A binder for this site on the UPF0102 protein ZBT109_0891 faced a problem of mixed chemistry. A target helix presented leucine and methionine among polar side chains, with charged and aromatic groups on the loops nearby. Covering nonpolar groups is generally favorable, but burying a polar group costs energy unless a new partner replaces its water.

Target sequence: MGTLPARPSDTGPAHISVVTPPPLPAPRGRALGQRMETLACRYLERHGLQLRTRNHHARYGELDLVMTDRDTCVFVEVRYRQHSQHGSPFDSVTPRKQQRLILAAQHYLMQHALDMPCRFDIIGLSGTVQAPDITWMRHAFDAC

Starting design, a helical minibinder of 93 residues: GDPNKIIYIMFILIQILNALVKFIEKNGSKFSPKTLEAIFEAIYKYLKEIIKRAAKDDDEDDDDVKFLIKISEFILKRKLKKLEKLLEKIKDD

Modelled complex:
């Protein structure tokens, strides 16, 4: 009745160096935001929206995604939280932020001479880039 | 003059217009198309005057003021055009 010999344990502070290899650094700041915006864009495209532009800079703010849903111009704010809060959805966009987004959106419509209805949507993302949880709030606030 | 004050006034006016459009969408069949046109033209002229008066209290060379006047007029035009389309639907019914 042979048994396999037990392996000797490692010596030294191996638990710090051996616990797990650190994951590749998570994207931070701008790079993480760009990835989340891409995920939001692809999600909306799978639902039939067509991209017009991304990261449109205007005098009073930036529009994350500008898309078309049939005859409607859809302005999308992309929000990401690394950790889900106590079961709640995303915080709503503040009134001051809404005003800046409305100005940016109306300026976009004016610059491109677009005569179409418009709306604002929010895409909220949580989780990881590889396994995101996506929430789509249609008609998140009045703007048009 | 303060561009922030003009922005504040502009958003109050936008909310009033949105409420009016929603009211007409809900109740517009109760009014003649000519009455609705007259109401909107009066409101449009009044709001345009308010924006111009707010701009005259500010520095006339202020780029923010010029931009806000321009975009306010664009927004008013869009709301008027939306009303025109709504009146055509009511007229066809």
């Amino acid at each position: 009745m042979g048994t396999l010999p037990a392996r000797p344990s490692d010596t030294g502070p191996a638990h710090i160096s051996v616990v797990t290899p650190p994951p590749l650094p998570a994207p931070r700041g701008r790079a993480l935001g760009q990835r989340m915006e891409t995920l939001a864009c692809r999600y909306l495209e799978r639902h039939g929206l067509q991209l017009r532009t991304r990261n449109h800079h205007a005098r009073y703010g930036e529009l994350d995604l500008v898309m078309t849903d049939r005859d409607t111009c859809v302005f999308v704010e992309v929000r990401y939280r690394q950790h889900s809060q106590h079961g709640s959805p995303f915080d709503s966009v503040t009134p001051r932020k809404q005003q800046r987004l409305i100005l940016a959106a109306q300026h976009y419509l004016m610059q491109h001479a677009l005569d179409m209805p418009c709306r604002f949507d929010i895409i909220g993302l949580s989780g990881t880039v590889q396994a995101p949880d996506i929430t789509w709030m249609r008609h998140a606030f009045d703007a048009c | 003059g303060d561009p922030n004050k003009i922005i504040y006034i502009m958003f109050i006016l936008i909310q009033i217009l949105n409420a009016l459009v929603k009211f007409i969408e809900k109740n517009g069949s109760k009014f003649s198309p000519k009455t609705l046109e007259a109401i909107f033209e009066a409101i449009y002229k009044y709001l345009k005057e308010i924006i111009k008066r707010a701009a005259k209290d500010d520095d006339e060379d202020d780029d923010d003021v010029k931009f806000l006047i321009k975009i306010s007029e664009f927004i008013l035009k869009r709301k008027l055009k939306k009303l025109e389309k709504l009146l055509e639907k009511i007229k066809d019914d």

All structures and outcomes here came from computer models, and none was checked by experiment. Each candidate was made by mutating the running best, at first the starting design, and was compared with it.

## Candidate 1

L68F+F74I+R78I altered the binder's third helix. Leu68 had touched target Tyr60, Phe74 had covered target Gln106, Leu109 and Met110, and Arg78 had hydrogen-bonded to the backbone of target Met116. The candidate was predicted to bind far worse, and no reliable complex emerged. Isoleucine cannot donate a side-chain hydrogen bond and is smaller than phenylalanine, so either substitution might have mattered.

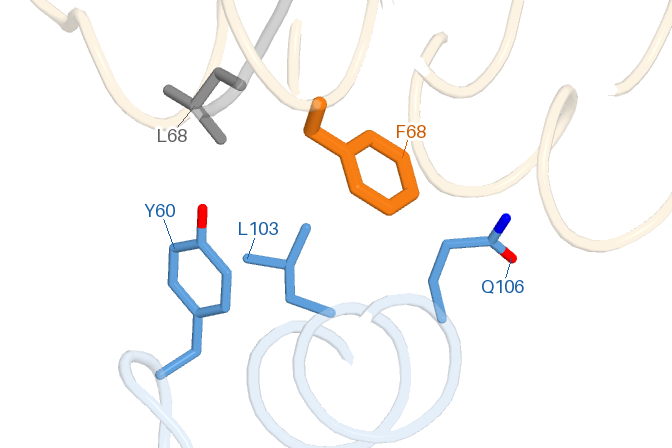
L68F beside target Tyr60, Leu103 and Gln106, with the old side chain gray, the new one orange and target residues blue. Throughout, dashed lines are the polar contacts of just the one model drawn; a bond that most other predictions lack is treated as absent in the text.

## Candidate 2

I7L+R78I combined a first-helix change at Ile7, which lay against target Tyr60, with replacement of the arginine bonded to target Met116. Predicted binding was again much worse, with no trustworthy pose. The shared R78I became the natural suspect, since leucine closely resembles isoleucine.

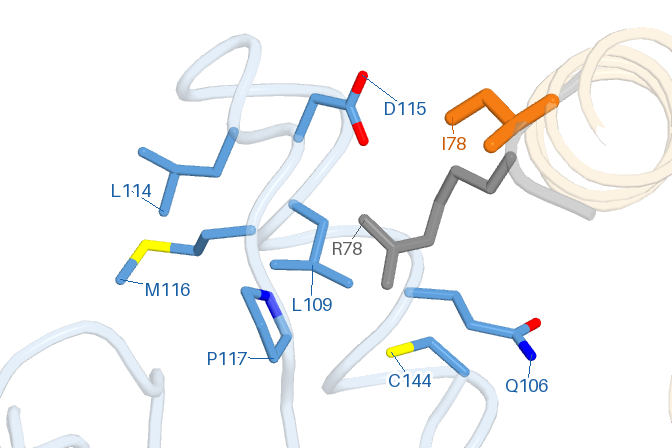
R78I near target Gln106, Leu109, Asp115 and Met116.

## Candidate 3

In I71L+K79M, binder Ile71 had rested on target Gln106 and His107, while Lys79 had bonded to the backbone of target Cys144. The pair was predicted to be helpful and became the running best. Leu71 kept both contacts and added target Leu103 and Met110, perhaps because branching farther from the backbone fitted this surface better. Met79 made no lasting contact, but binder Lys82 took over the bond to Cys144. Binder Asp64 lost its hydrogen bond to target Tyr60.

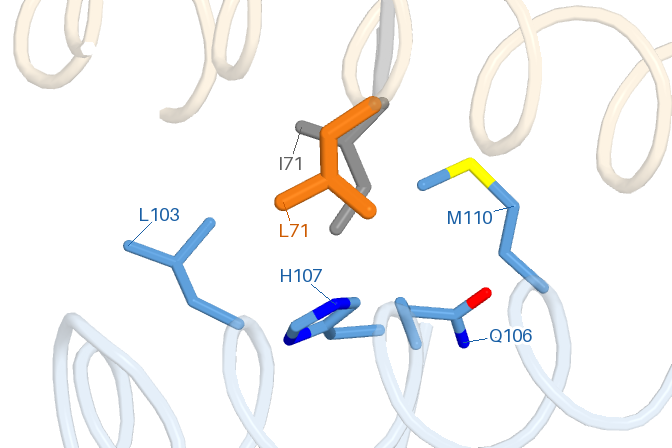
I71L among target Leu103, Gln106, His107 and Met110.

## Candidate 4

L68F+L71F+I75V+R78H ran along the third helix. Binder Leu68 had touched target Tyr60, Leu71 the target helix, and Ile75 target Gln106 and Cys144; Arg78 had bonded to target Gln106 and Met116. This set was predicted to be very harmful, and the binder could not be placed with confidence. The new rings may have crowded the interface, or histidine may have been too short to stand in for arginine.

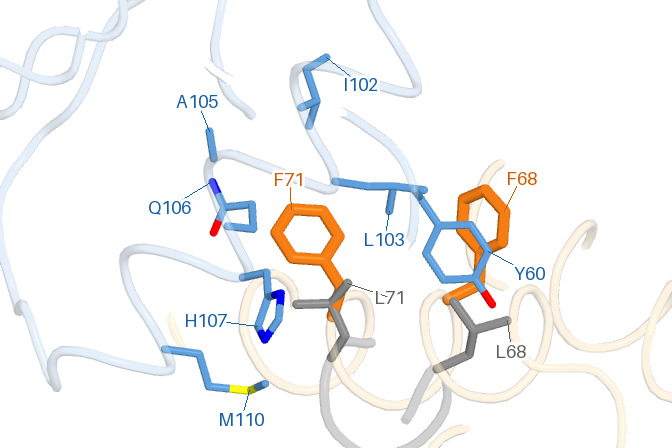
L71F and L68F, overlaid on the earlier pose, near target Tyr60, Leu103, Gln106 and His107.

## Candidate 5

P3L+I6E+E60L changed binder Pro3, which had grazed target Tyr60, along with Ile6 and the loop residue Glu60, neither of which had a steady contact. The candidate was predicted to bind better, and all three mutations were carried forward. Leu3 packed against Tyr60, while Glu6 formed a salt bridge with target Arg59 and both touched and hydrogen-bonded to Tyr60. Leu60 stayed out of contact. Pairing a carboxylate with this positively charged loop plausibly helped, although contacts also changed elsewhere, with binder Ile14 gaining target Leu103 as Phe11 left it.

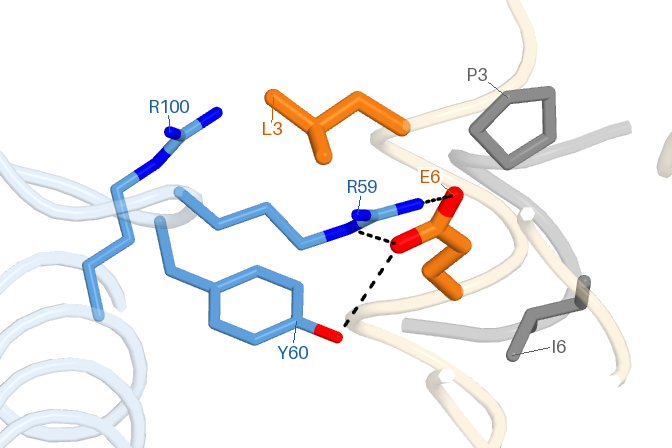
I6E and P3L near target Arg59, Tyr60 and Arg100, with the old binder overlaid on the new pose.

## Candidate 6

E6L+F67L+R78K replaced the binder glutamate paired with target Arg59, the phenylalanine spanning target Arg59, Tyr60, His107 and Met110, and the arginine bonded to target Met116. Worse binding was predicted. Leu6 lost contact, Leu67 kept only Tyr60 and His107, and Lys78 bonded to target Gln106 instead. Binder Asp61 gained a salt bridge with Arg59, apparently too little to offset these losses.

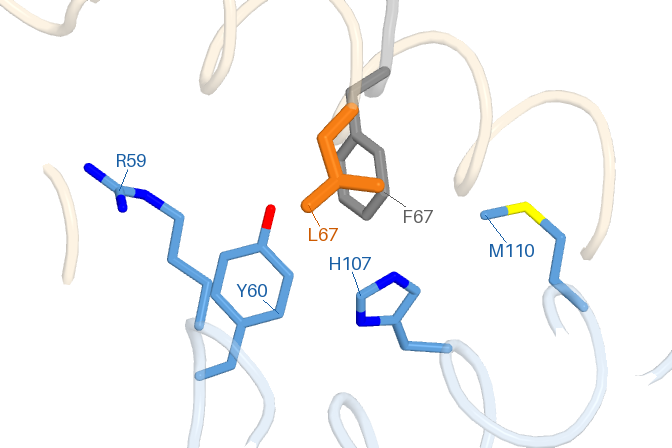
F67L among target Arg59, Tyr60, His107 and Met110.

## Candidate 7

N4Q+E6Q involved binder Asn4, which had brushed target Arg100, and Glu6, the partner of target Arg59 and Tyr60. The pair was predicted to be harmless, with no clear gain, and was not kept. Gln4 skimmed target Arg96, and Gln6 hydrogen-bonded to both Arg59 and Tyr60. Hydrogen bonding thus seemed able to serve here without a negative charge.

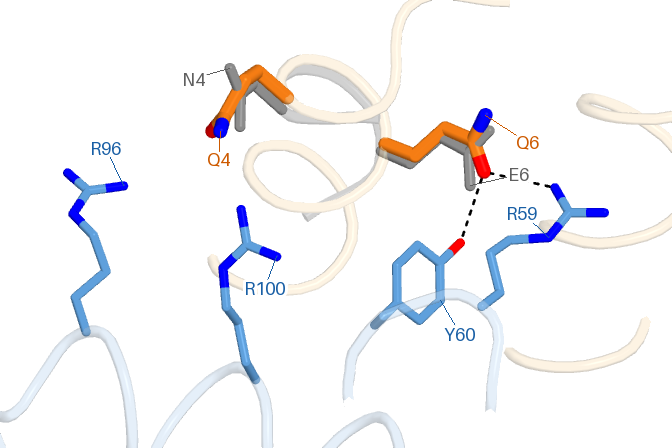
E6Q and N4Q near target Arg59, Tyr60, Arg96 and Arg100.

## Candidate 8

Before F11Y+L68Y+R78Y+K82E, binder Phe11 had touched target Gln99 and Arg78 had bonded to target Met116. Leu68 had only grazed target Tyr60, as Lys82 had target Asp142 and Cys144. The result was predicted to bind far worse and had no dependable pose. Besides the loss of arginine, placing glutamate near Asp142 may have introduced repulsion.

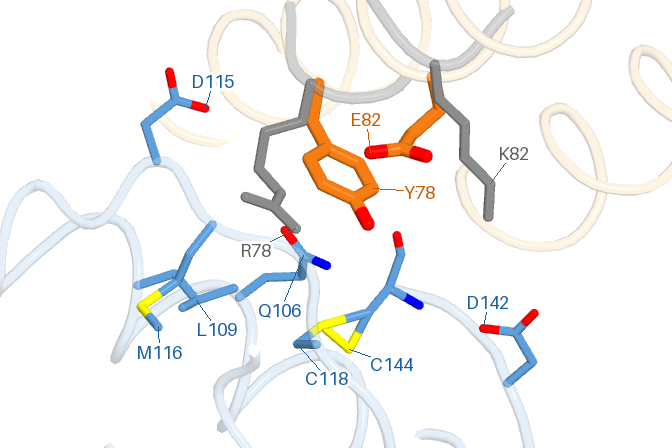
R78Y and K82E, overlaid on the earlier pose, near target Asp115, Met116, Asp142 and Cys144.

## Candidate 9

F11H+F67L+L68Q changed the binder's contact with target Gln99, its broad aromatic contact from target Arg59 to Met110, and its light touch on target Tyr60, respectively. The combination was predicted to be strongly harmful. His11 met target Leu103, Gln68 packed on Tyr60, and Leu67 again fell short of Met110. Binder Glu6 also lost its polar bonds. A polar ring against leucine and reduced coverage at position 67 were both plausible costs.

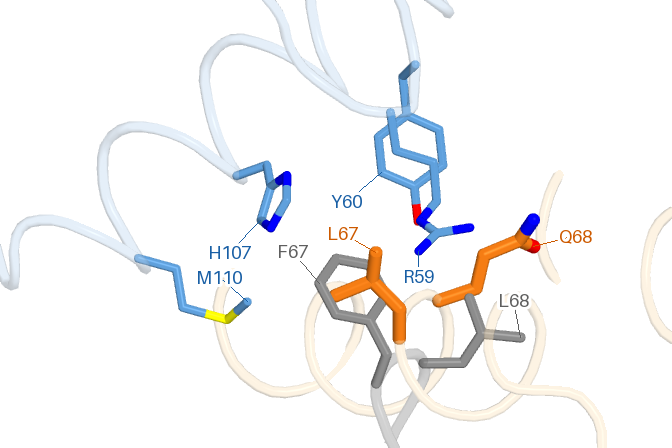
F67L and L68Q near target Arg59, Tyr60, His107 and Met110.

## Candidate 10

E6Q+F11L+I14F+K70L altered binder Glu6 at target Arg59 and Tyr60, Phe11 at target Gln99, Ile14 at target Ile102 and Leu103, and Lys70 at target Met110. Binding was predicted to be much worse. Leu11 touched Gln99 and Leu103, but Gln6 and Phe14 had no stable contacts and Leu70 scarcely reached Met110. Binder Ile7 and Met10 also left Leu103. Because E6Q had been tolerated earlier, the other mutations were likelier causes, perhaps through a bulky Phe14 unsettling the first helix.

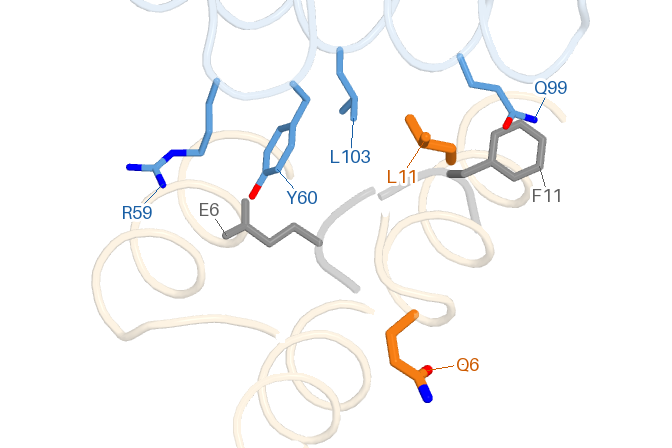
F11L and E6Q near target Arg59, Tyr60, Gln99 and Leu103.

## Candidate 11

E6Q+R78M+K82A changed binder Glu6 at target Arg59 and Tyr60, Arg78 at target Met116, and Lys82 at the fringe of target Asp142 and Cys144. This candidate was predicted to bind far worse, and its placement was uncertain. Methionine is long and flexible but cannot donate a side-chain hydrogen bond, suggesting that length alone did not replace arginine, though K82A could have contributed.

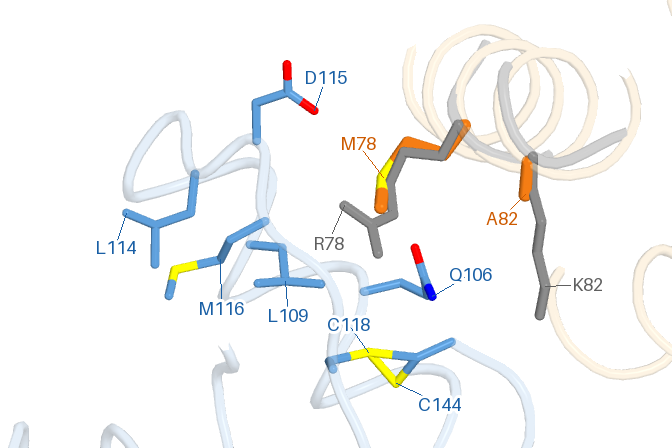
R78M and K82A, overlaid on the earlier pose, near target Asp115, Met116 and Cys144.

## Candidate 12

In F11I+E25K+I75M+K85R, binder Phe11 had touched target Gln99 and Ile75 target Gln106, while Glu25 and Lys85 had no regular partners. Better binding was predicted, making this the running best. Ile11 retained Gln99, which binder Ile14 now also touched, and Met75 added target Leu103 as binder Ile7 left it. Lys25 and Arg85 remained out of contact. Methionine's reach offered one explanation, but no mutation was tested alone.

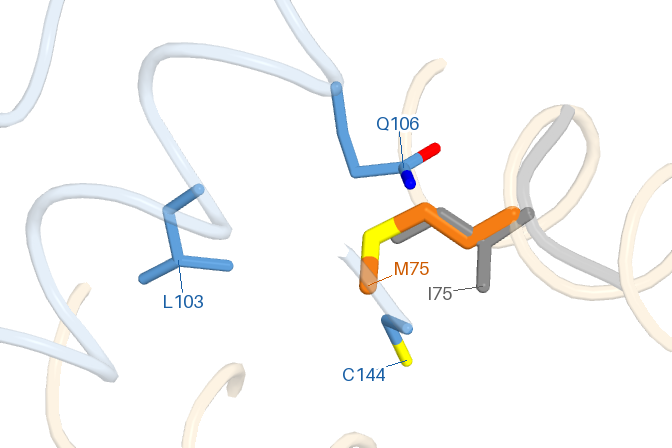
I75M beside target Leu103, Gln106 and Cys144.

## Candidate 13

E6Y+L17H+M75Q replaced binder Glu6 at target Arg59 and Tyr60, the noncontacting Leu17, and Met75 at target Leu103 and Gln106. Together they were predicted to be very harmful. The binder shifted, bringing Tyr6 onto Leu103 and taking binder Ile7 off Tyr60. His17 made no contact, and Gln75 kept only Gln106. Losing both the polar link to the loop and methionine's nonpolar packing probably destabilized the earlier arrangement.

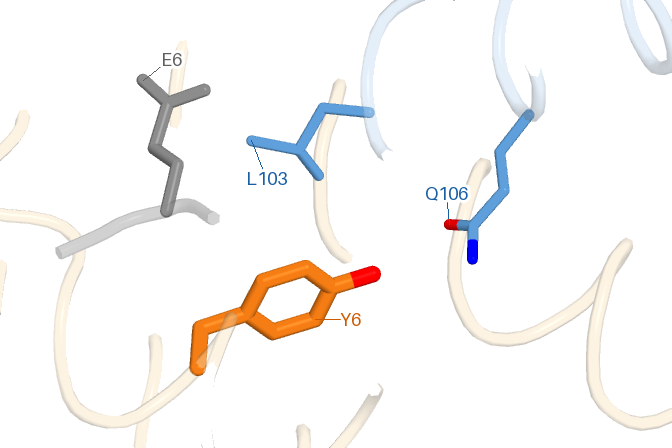
E6Y near target Leu103 and Gln106, with the old binder overlaid on the new pose.

## Candidate 14

I11V+F74L shortened binder Ile11, at target Gln99, and Phe74, at target Leu109 and Met110. The candidate was predicted to bind worse. Val11 still touched Gln99, but Leu74 no longer reached Leu109, and binder Glu6 stopped packing on target Tyr60. The larger ring seemed better suited to covering both nonpolar residues, although valine might have shared the blame.

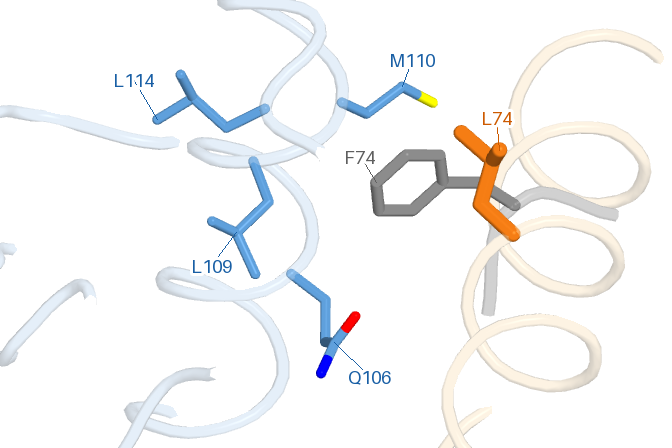
F74L near target Gln106, Leu109, Met110 and Leu114.

## Candidate 15

I14V+F23E+Y44R+D62E trimmed binder Ile14, which lay on target Gln99, Ile102 and Leu103, and changed three residues without steady target contacts. Predicted binding was about the same, so the running best stood. Val14 kept all three partners and the other new residues found none, suggesting that the extra carbon of isoleucine was dispensable.

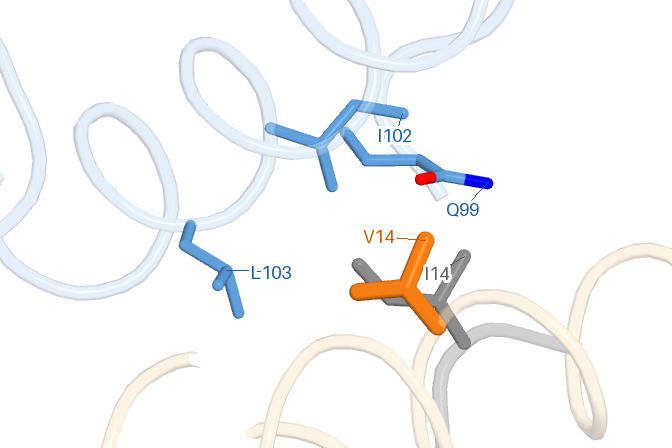
I14V beside target Gln99, Ile102 and Leu103.

## Candidate 16

I7L+I14V changed binder Ile7, against target Tyr60 and Arg100, and Ile14, against target Gln99, Ile102 and Leu103. These mutations were predicted to be harmless but no improvement, and were set aside. Both positions kept their partners. The tolerance of Leu7 strengthened the inference that R78I had caused the loss in candidate 2, although the surrounding sequence now differed.

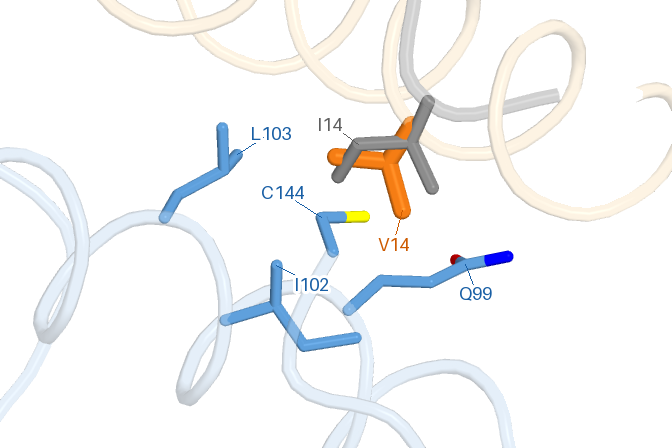
I14V near target Gln99, Ile102, Leu103 and Cys144.

## Candidate 17

L3M+I7W+K70L+M75E altered binder Leu3 and Ile7 at target Tyr60, Lys70 at target Met110, and Met75 at target Leu103 and Gln106. Far worse binding was predicted, with no credible pose. Tryptophan may have been too large, or glutamate costly to bury against Leu103, but no contacts were available to decide.

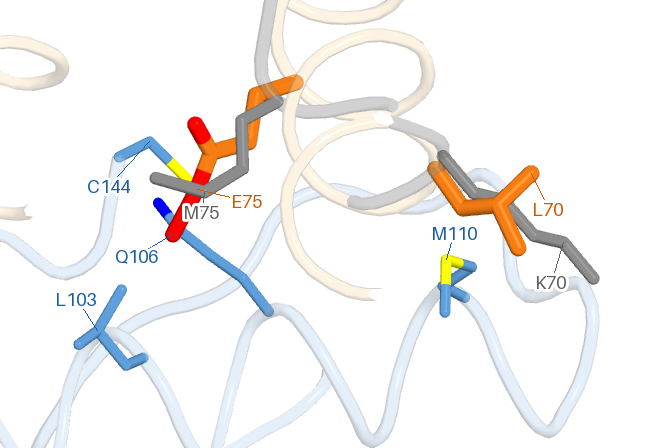
M75E and K70L near target Leu103, Gln106, Met110 and Cys144.

## The resulting design

Candidate 12 was the best overall, carrying its own mutations and those of candidates 3 and 5. It had a confidently modelled interface and was predicted to bind far better than the starting design.

Final sequence: GDLNKEIYIMIILIQILNALVKFIKKNGSKFSPKTLEAIFEAIYKYLKEIIKRAAKDDDLDDDDVKFLIKLSEFMLKRMLKKLERLLEKIKDD

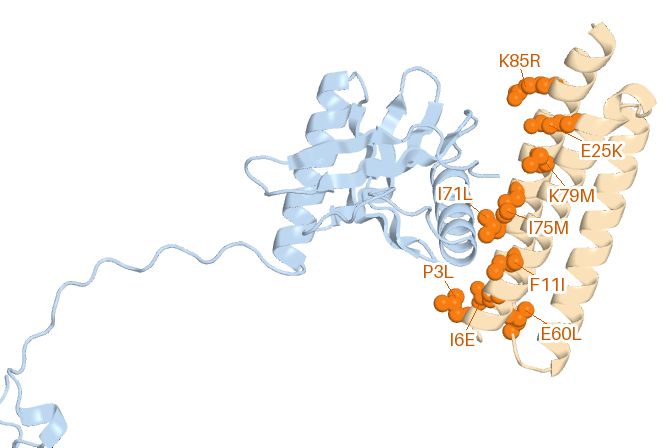
The final complex, with the target pale blue, the binder pale orange and side chains that differ from the start as orange spheres.

The predictions favored nonpolar packing along the target helix, with polar bonds to the loops on either side. Binder Met10, Ile11, Ile14, Leu71 and Met75 covered the stretch from target Gln99 to Met110, and valine also served at position 14. Phenylalanine was favored at binder positions 67 and 74, where leucine covered less. At target Arg59 and Tyr60, the models favored glutamate or glutamine at binder position 6, supported by aliphatic residues at 3 and 7 and a salt bridge from Asp64. On the other side, binder Arg78 bonded to the backbone of target Met116, and Lys81 paired with target Asp115.

The clearest change to avoid was replacing binder Arg78: every candidate that did so was predicted to bind worse, and only the one with lysine kept a confident pose. New aromatic rings at binder positions 6, 7, 14, 68 and 71, and polar residues at 11 and 75, also appeared only in disfavored candidates. Because mutations always came in groups, these preferences remained inferences about the individual positions.